# Mutating a minibinder against a bacterial HNH nuclease domain-containing protein

The target is a bacterial HNH nuclease domain-containing protein.

Target sequence: MSASKRRRVLDIIATDNTFERTDFRGREVWLGKCLHCNAHLMVDLNGDPISRATIEHIIPRTHGGTDALENLGLACARCNQGKGSRHDPRYNKDARAQELVARLQARRRERWRIPEAPDSED

Starting binder: QNKAKKYREFAREFRKELEQALKEAKAEGLSEKDVNKIFQKLARETFKYYLRFRRLAEEEEEEESQ

In silico complex, binder last:
């Protein structure tokens, strides 16, 4: 995975209050929750997913979504794949798609945290 | 030096402001769409400030390593 993609993953984690540093088999990892189903996601400290976590656009780019951090979250591969919305050109006009987007936006808002300063040298 | 302390002070104050702004928007009866627009604007501003802090901290480390 590219360095820019790893940084994006870490920025999502830094702004998602479900992700905490956790010890896993003798090393520190990020353990948090899928934006869709709350399944646990595990990511190493460099931003590489240990579990099958992927970057999720709440509003897909093909439907006008941006790469702004508030439109991004982490999702398990099953939920990202099961969405299927990227192949339907009428996605923005579908009432179910609009309800899903609103629910994910509310959840991203509820999970939003102000990033902590890196290890401080006060 | 004191940049991390200033950032932590900003983060505490901004968290309170964000929570209050969203609470007031809901109390005024704004739609979820409008509540989310308020959130998006404030979230973007917070993250821009964090990026500036992070960049400055990286520059200080580079200068000290010379």
């Amino acid at each position: 995975m590219s360095a820019s993609k790893r940084r994006r993953v870490l920025d999502i984690i830094a702004t998602d209050n479900t992700f905490e540093r956790t010890d896993f088999r003798g090393r520190e990892v990020w353990l948090g929750k899928c934006l869709h189903c709350n399944a646990h996601l595990m990511v190493d400290l460099n931003g590489d997913p240990i579990s099958r976590a992927t970057i999720e656009h709440i509003i897909p780019r093909t439907h006008g979504g941006t790469d702004a951090l508030e439109n991004l979250g982490l999702a398990c591969a099953r939920c990202n794949q099961g969405k299927g919305s990227r192949h339907d050109p009428r996605y923005n006009k579908d009432a179910r798609a609009q309800e899903l987007v609103a629910r994910l936006q509310a959840r991203r808002r509820e999970r939003w945290r102000i990033p902590e300063a890196p290890d401080s040298e006060d | 030096q004191n940049k991390a302390k200033k950032y932590r002070e900003f983060a505490r104050e901004f968290r309170k402001e964000l929570e209050q702004a969203l609470k007031e928007a809901k109390a005024e009866g704004l739609s979820e769409k409008d509540v989310n627009k308020i959130f998006q604007k404030l979230a973007r501003e917070t993250f821009k400030y964090y990026l500036r802090f992070r960049r400055l901290a990286e520059e200080e480390e580079e200068e000290e390593s010379q």

All structures here are modelled, and every effect on binding is computed from them, not measured.

## Trial 1: Y7D, R8M, L22M

In the binder's first helix, Tyr7 hydrogen-bonds to the backbone of target Pro115 and rests against Pro115 and Ala117. Binder Arg8 grazes the target's C-terminal tail, and Leu22 contacts target Arg109. Predicted affinity falls sharply, so the starting design remains the incumbent, the best so far. The mutant cannot be placed reliably. Losing the tyrosine ring may contribute, but the mutations cannot be separated.

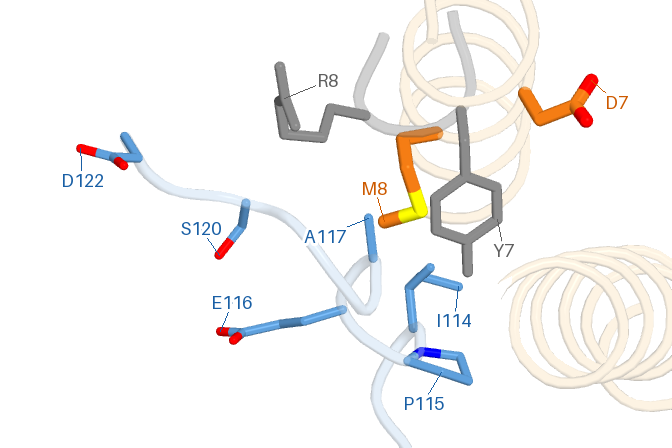
R8M and Y7D near target Pro115, Ala117 and Asp122, with old side chains gray, new ones orange and target residues blue. Here and below, any dashes link polar atoms that lie close in one sampled model; some don't hold up in repeat predictions, and the text doesn't count them.

## Trial 2: R8T, L18Y, N36Y

Binder Arg8 and Leu18 only brush the target, at its tail and Trp112 respectively, while Asn36, in the second helix, hydrogen-bonds to target Gln105 and Arg109. The calculation strongly disfavors this set. No dependable binding mode emerges, perhaps because two bulky tyrosines are hard to accommodate.

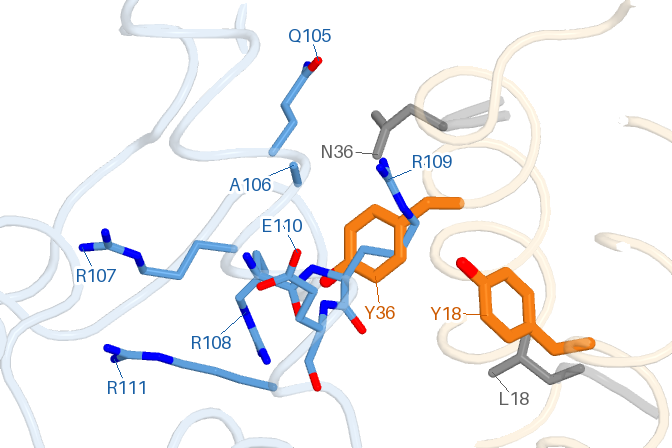
N36Y and L18Y laid onto the incumbent's pose, near target Gln105 and Arg109.

## Trial 3: R54Q

Arg54, late in the binder's second helix, forms a salt bridge with target Asp11 but sits near the like charge of target Arg7. The mutation is predicted to destabilize the complex. Gln54 finds no lasting partner, and binder Phe47 loses contact with target Pro115. The salt bridge apparently outweighs the repulsion.

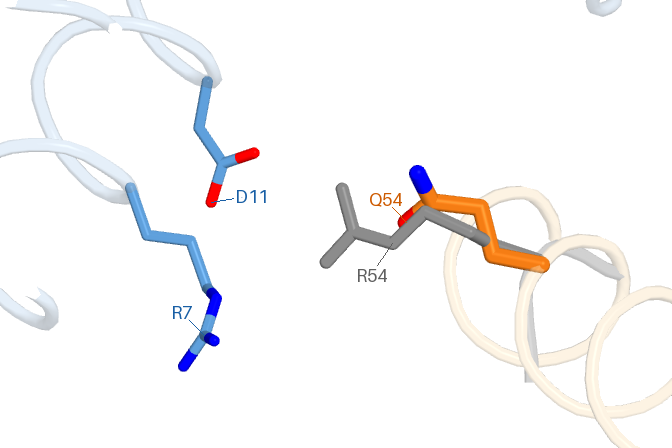
R54Q beside target Arg7 and Asp11.

## Trial 4: Q40K, A43W, R44H

Binder Gln40 and Arg44 both touch target Glu70, the arginine through a salt bridge, and Ala43 lies against target Trp112. Predicted affinity drops steeply. The model gives no trustworthy arrangement, though tryptophan may well overfill the alanine's space, and mostly neutral histidine is a poor substitute for arginine's charge.

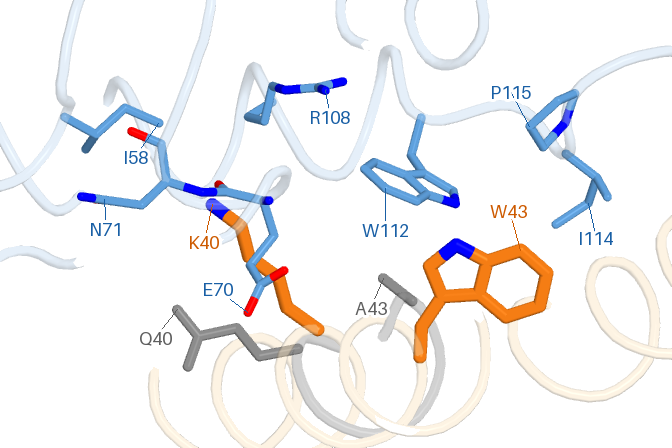
Q40K and A43W superimposed on the incumbent's pose, near target Glu70 and Trp112.

## Trial 5: Q1S

Gln1, at the binder's N-terminus, has no persistent contact with the target. Serine is favored by the calculation, and Q1S joins the incumbent. Ser1 only skims target Asp122, too little to explain the gain.

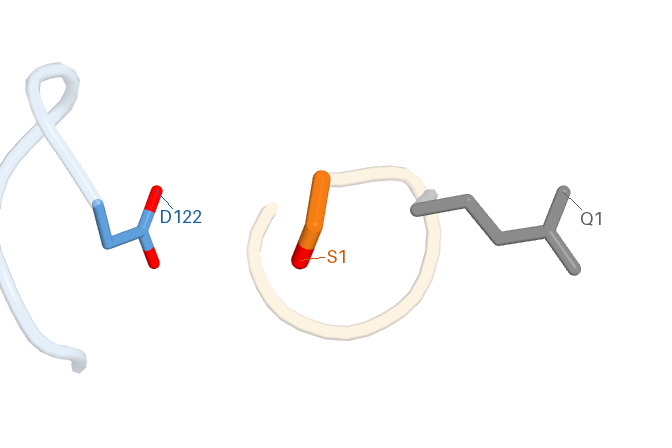
Q1S near target Asp122, with the old binder laid onto the new pose.

## Trial 6: E32V, F39Y, Q40E

Along the binder's second helix, Glu32 pairs with target Arg109, Phe39 sits against target Glu70, Arg109 and Trp112, and Gln40 touches that same glutamate. The combination is predicted to destabilize the complex greatly. Tyr39 keeps the ring's contacts, but Val32 gives up the salt bridge, Glu40 puts negative charge beside Glu70, and binder Asn36 loses its hydrogen bond to target Gln105. Poorer charge matching is a likely cause.

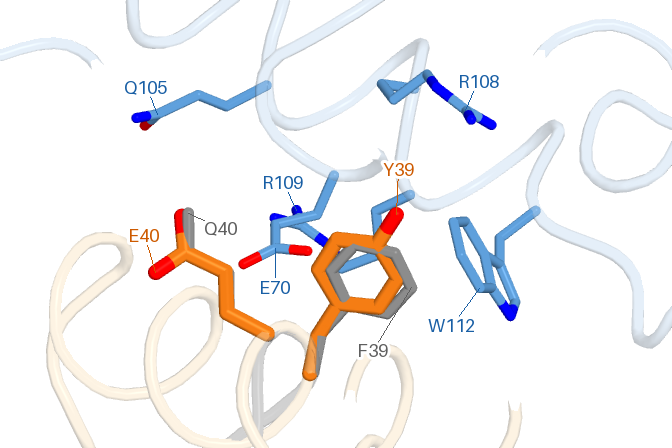
F39Y and Q40E among target Glu70, Arg109 and Trp112.

## Trial 7: F53M

Binder Phe53 covers Ala117 and Pro118 in the target's tail. With methionine, predicted affinity falls. Met53 hardly reaches Pro118, and although binder Tyr50 and Arg54 now contact that proline, a flat ring probably fits the spot better than a flexible chain.

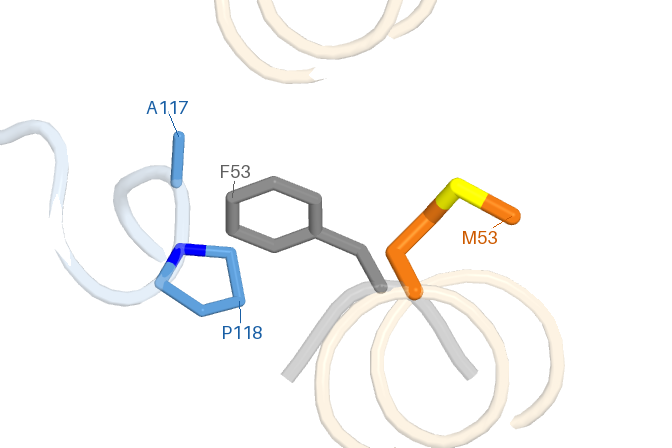
F53M next to target Ala117 and Pro118.

## Trial 8: Y7L, F39L, R54I

Binder Tyr7 holds target Pro115 and Ala117, Phe39 meets target Glu70, Arg109 and Trp112, and Arg54 pairs with target Asp11. These aliphatic replacements are heavily disfavored by the calculation. The binder's placement becomes uncertain, plausibly because two rings, a hydroxyl and a charge disappear together.

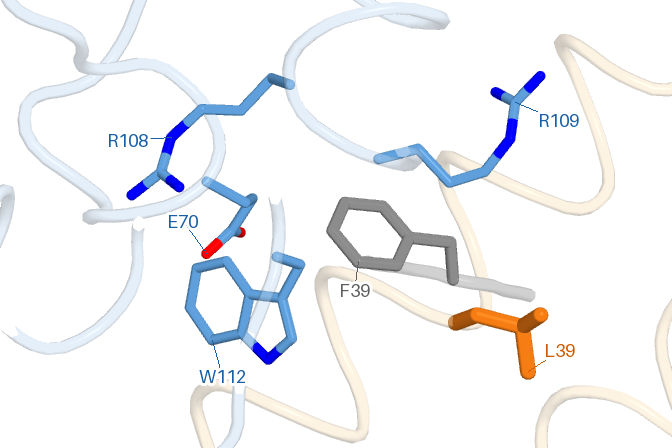
F39L laid onto the incumbent's pose, near target Glu70, Arg109 and Trp112.

## Trial 9: Y7L, A11D, Y50E

Binder Tyr7 and Tyr50 contact target Pro115 from different helices, and Ala11 touches target Ile114. A large fall in predicted affinity follows. There is no reliable geometry to inspect, but putting two carboxylates against this nonpolar stretch would probably be costly, since they must shed water.

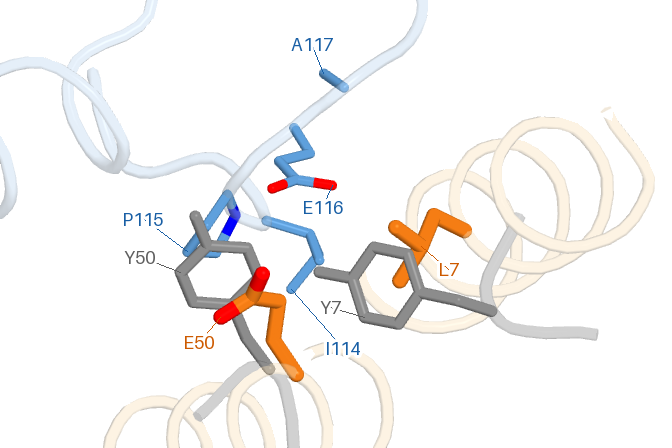
Y7L and Y50E around target Ile114, Pro115 and Ala117.

## Trial 10: F47I

Phe47, in the binder's second helix, spans target Asp11, Thr15, Leu69 and Pro115. The calculation disfavors isoleucine. Ile47 keeps Leu69 and picks up target Trp112 but loses the rest, suggesting that it surrenders reach without enough in return.

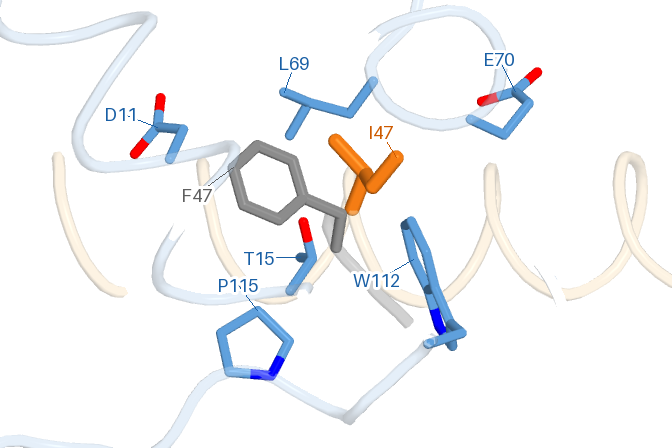
F47I with target Asp11, Thr15, Leu69, Trp112 and Pro115.

## Trial 11: Y7R, L22I, F47L

Binder Tyr7 bonds to target Pro115, Leu22 leans on target Arg109, and Phe47 reaches from target Asp11 and Thr15 to Leu69 and Pro115. Predicted affinity falls a long way. The binder shifts, with its new Arg7 just brushing target Glu116, Ile22 still on Arg109, and Leu47 against target Leu69, Trp112 and Pro115. Binder Tyr50 gains a hydrogen bond to target Asp11, but that seemingly cannot offset the losses, which extend to binder Val35 and Asn36.

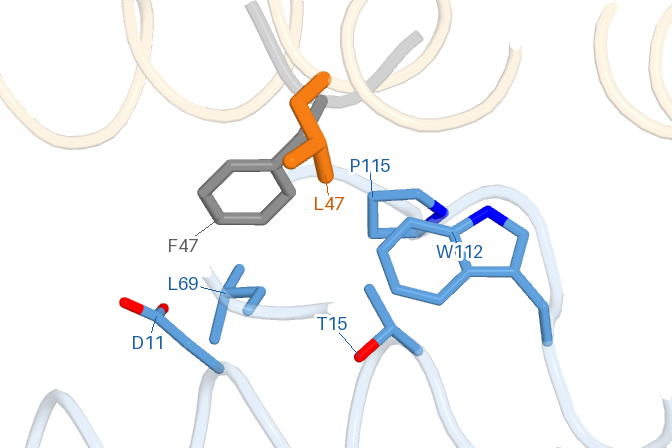
F47L amid target Asp11, Leu69, Trp112 and Pro115.

## Trial 12: L22W, F39T, R54E

Binder Leu22 and Phe39 share target Arg109, and Arg54 bridges to target Asp11. This trio is predicted to destabilize the complex severely. No convincing docking results. Glutamate might repel Asp11, and the size changes might spoil the fit around Arg109.

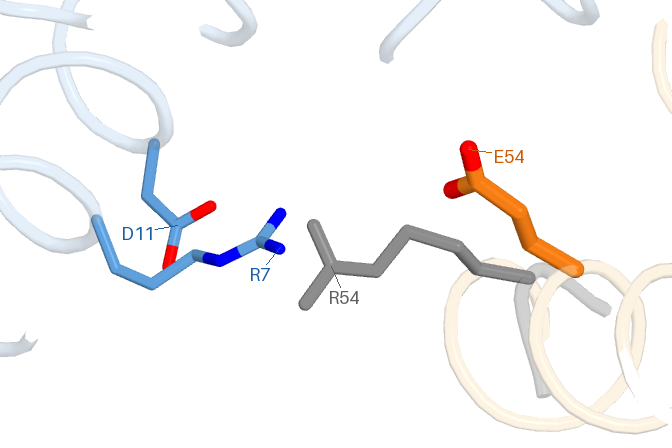
R54E overlaid on the incumbent's pose, beside target Arg7 and Asp11.

## Trial 13: Y7F, N36S, F47H

Binder Tyr7 hydrogen-bonds to target Pro115, and Asn36 to target Gln105 and Arg109, while Phe47 occupies the patch around target Leu69. The set is disfavored by the calculation. In a shifted pose, Phe7 and Ser36 have no stable partners and His47 retains only Leu69. Binder Arg15 now bonds to the backbone of target Ile114 and Pro115, which may partly compensate.

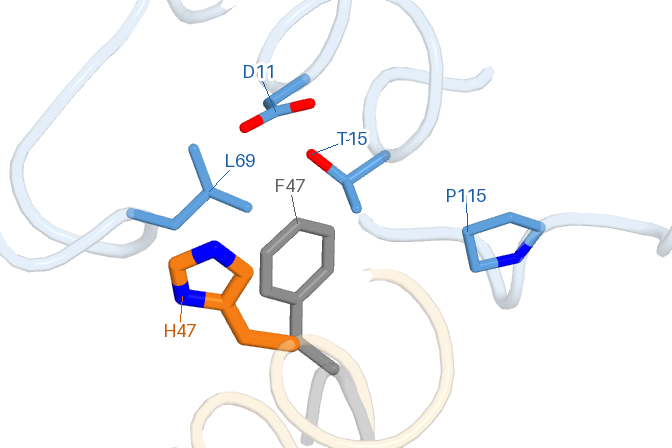
F47H near target Asp11, Thr15, Leu69 and Pro115.

## Trial 14: L22F

Binder Leu22 lies against target Arg109. This single mutation makes predicted affinity fall sharply. Phe22 still touches Arg109, so the contacts do not explain the loss, though the ring may be too bulky here.

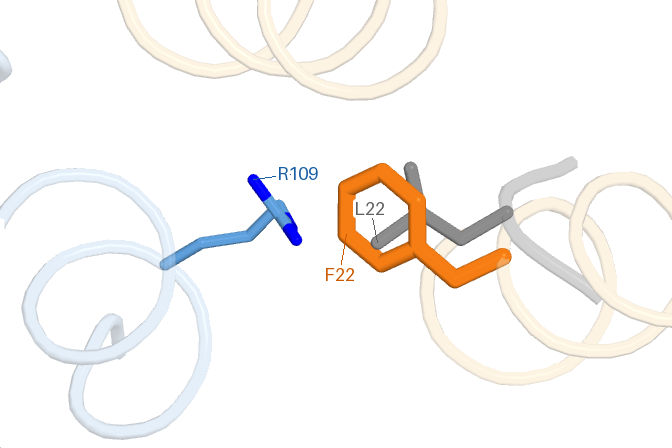
L22F against target Arg109.

## Trial 15: Y7F, F14H, L18I

On the binder's first helix, Tyr7 bonds to target Pro115, Phe14 contacts target Ile114, and Leu18 grazes target Trp112. The calculation disfavors the variant by a wide margin. Phe7 touches target Ile114 and Ala117 but cannot make the hydrogen bond, while His14 and Ile18 keep their predecessors' contacts. The missing hydroxyl and a more polar ring beside Ile114 could both matter.

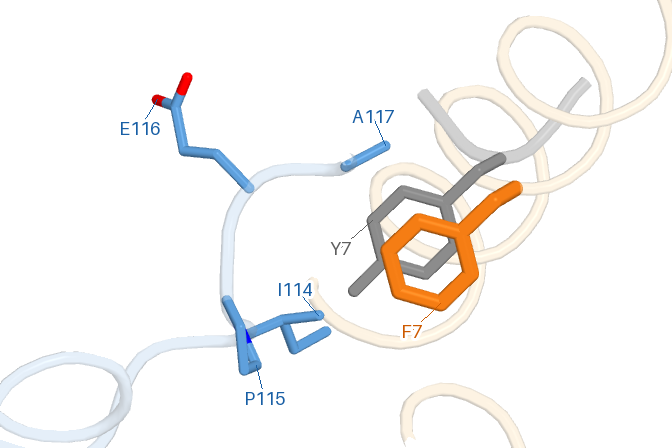
Y7F alongside target Ile114, Pro115 and Ala117.

## Trial 16: F14R, A43W, Y50R

Binder Phe14, Ala43 and Tyr50 meet target Ile114, Trp112 and Pro115, respectively. Major destabilization of the complex is predicted. The binding mode is unresolved, but two charges and a much larger side chain probably suit this hydrophobic strip poorly.

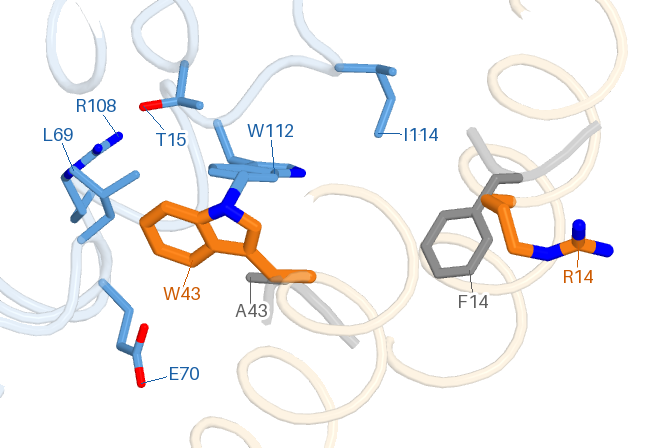
A43W and F14R near target Trp112 and Ile114.

## Trial 17: L18M, F47E, Y50W

Binder Leu18 scarcely reaches target Trp112, Phe47 contacts target Asp11, Thr15, Leu69 and Pro115, and Tyr50 rests on that proline. Predicted affinity rises, and all three mutations join Q1S in the incumbent.

Met18 now settles against Trp112. Glu47 forms a salt bridge with target Arg8 and stays against Leu69, hydrogen-bonding to its backbone. Trp50 keeps Pro115, adds target Ala14 and hydrogen-bonds to target Asp11. Elsewhere, binder Gln40 gains a hydrogen bond to target Glu70. Well-matched polar partners plausibly repay the loss of the phenyl ring, although no one mutation can take the credit.

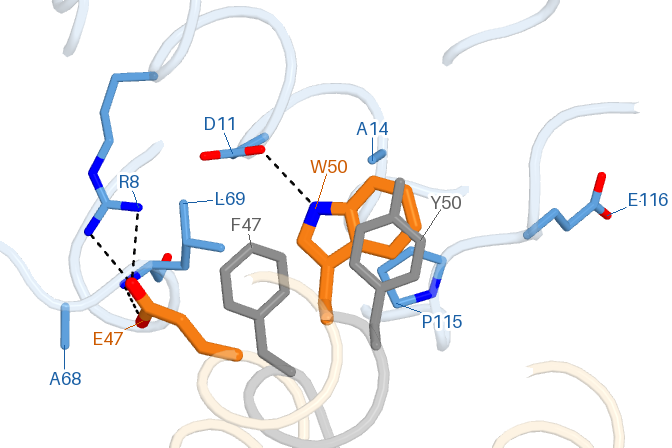
F47E and Y50W with target Arg8, Asp11, Ala14, Leu69 and Pro115.

## Trial 18: R8N

In the incumbent, binder Arg8 touches target Ala117 and forms a salt bridge with target Asp122. Predicted affinity is essentially unchanged, so arginine stays. Asn8 remains against Ala117 and hydrogen-bonds to its backbone, while binder Ser1 gains a backbone hydrogen bond to target Ser120. These may roughly balance the lost salt bridge.

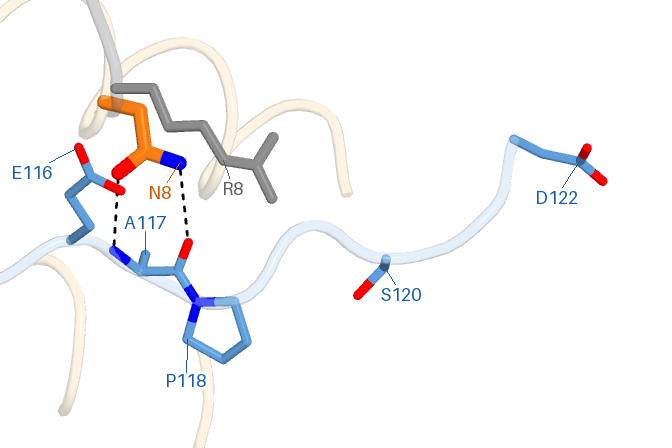
R8N near target Ala117, Ser120 and Asp122.

## Trial 19: V35I

Binder Val35 sits against target Arg109. The calculation has no clear preference, and valine is kept. Ile35 makes the same contact, while binder Arg8 slips off target Ala117. The extra carbon seems tolerated but unhelpful.

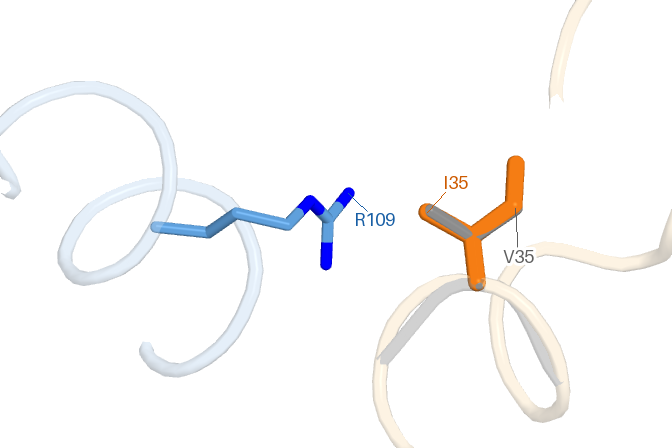
V35I beside target Arg109.

## The resulting design and what the target wants

The best design overall carries Q1S, L18M, F47E and Y50W. Its predicted affinity is higher than the starting binder's, and its interface is modelled with confidence.

Final binder: SNKAKKYREFAREFRKEMEQALKEAKAEGLSEKDVNKIFQKLARETEKYWLRFRRLAEEEEEEESQ

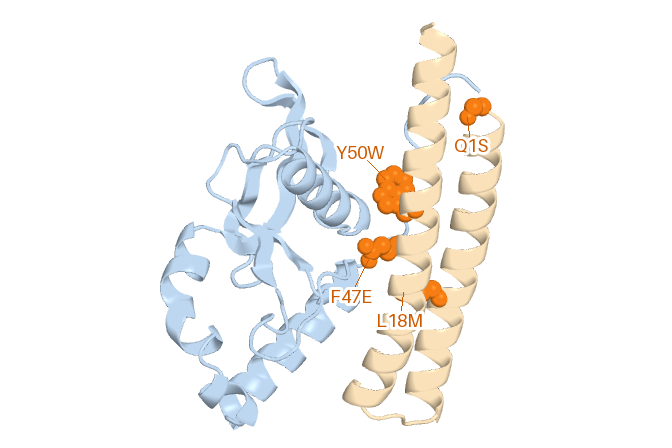
The whole final complex, with the target pale blue, the binder pale orange and the side chains that differ from the start as orange spheres.

The predictions favor a largely hydrophobic surface for the target's loop from Trp112 to Pro118. On the binder, that means aromatic rings at 7, 14, 39, 50 and 53, with a hydroxyl at 7 for the target backbone, alongside flexible Met18 and small Ala43. Among these, only Phe53 is supported by a single mutation, and the rest are inferred from contacts and combined changes.

Around that surface, they favor matched polar groups: binder Glu32 and Asn36 for target Arg109 and Gln105, binder Gln40 and Arg44 for target Glu70, and binder Trp50 and Arg54 for target Asp11. Binder position 47 need not be hydrophobic, since a glutamate reaching target Arg8 is favored together with Met18 and Trp50. Serine is preferred at binder position 1 for unclear reasons, while 8 accepts asparagine and 35 accepts isoleucine.

The calculations argue against an aromatic ring at binder position 22, isoleucine at 47, and giving up Phe53 or Arg54. Less directly, they also discourage bulk at 43, an acid at 40, and charged side chains at 7, 11, 14 or 50, which face the target's nonpolar Ile114 and Pro115.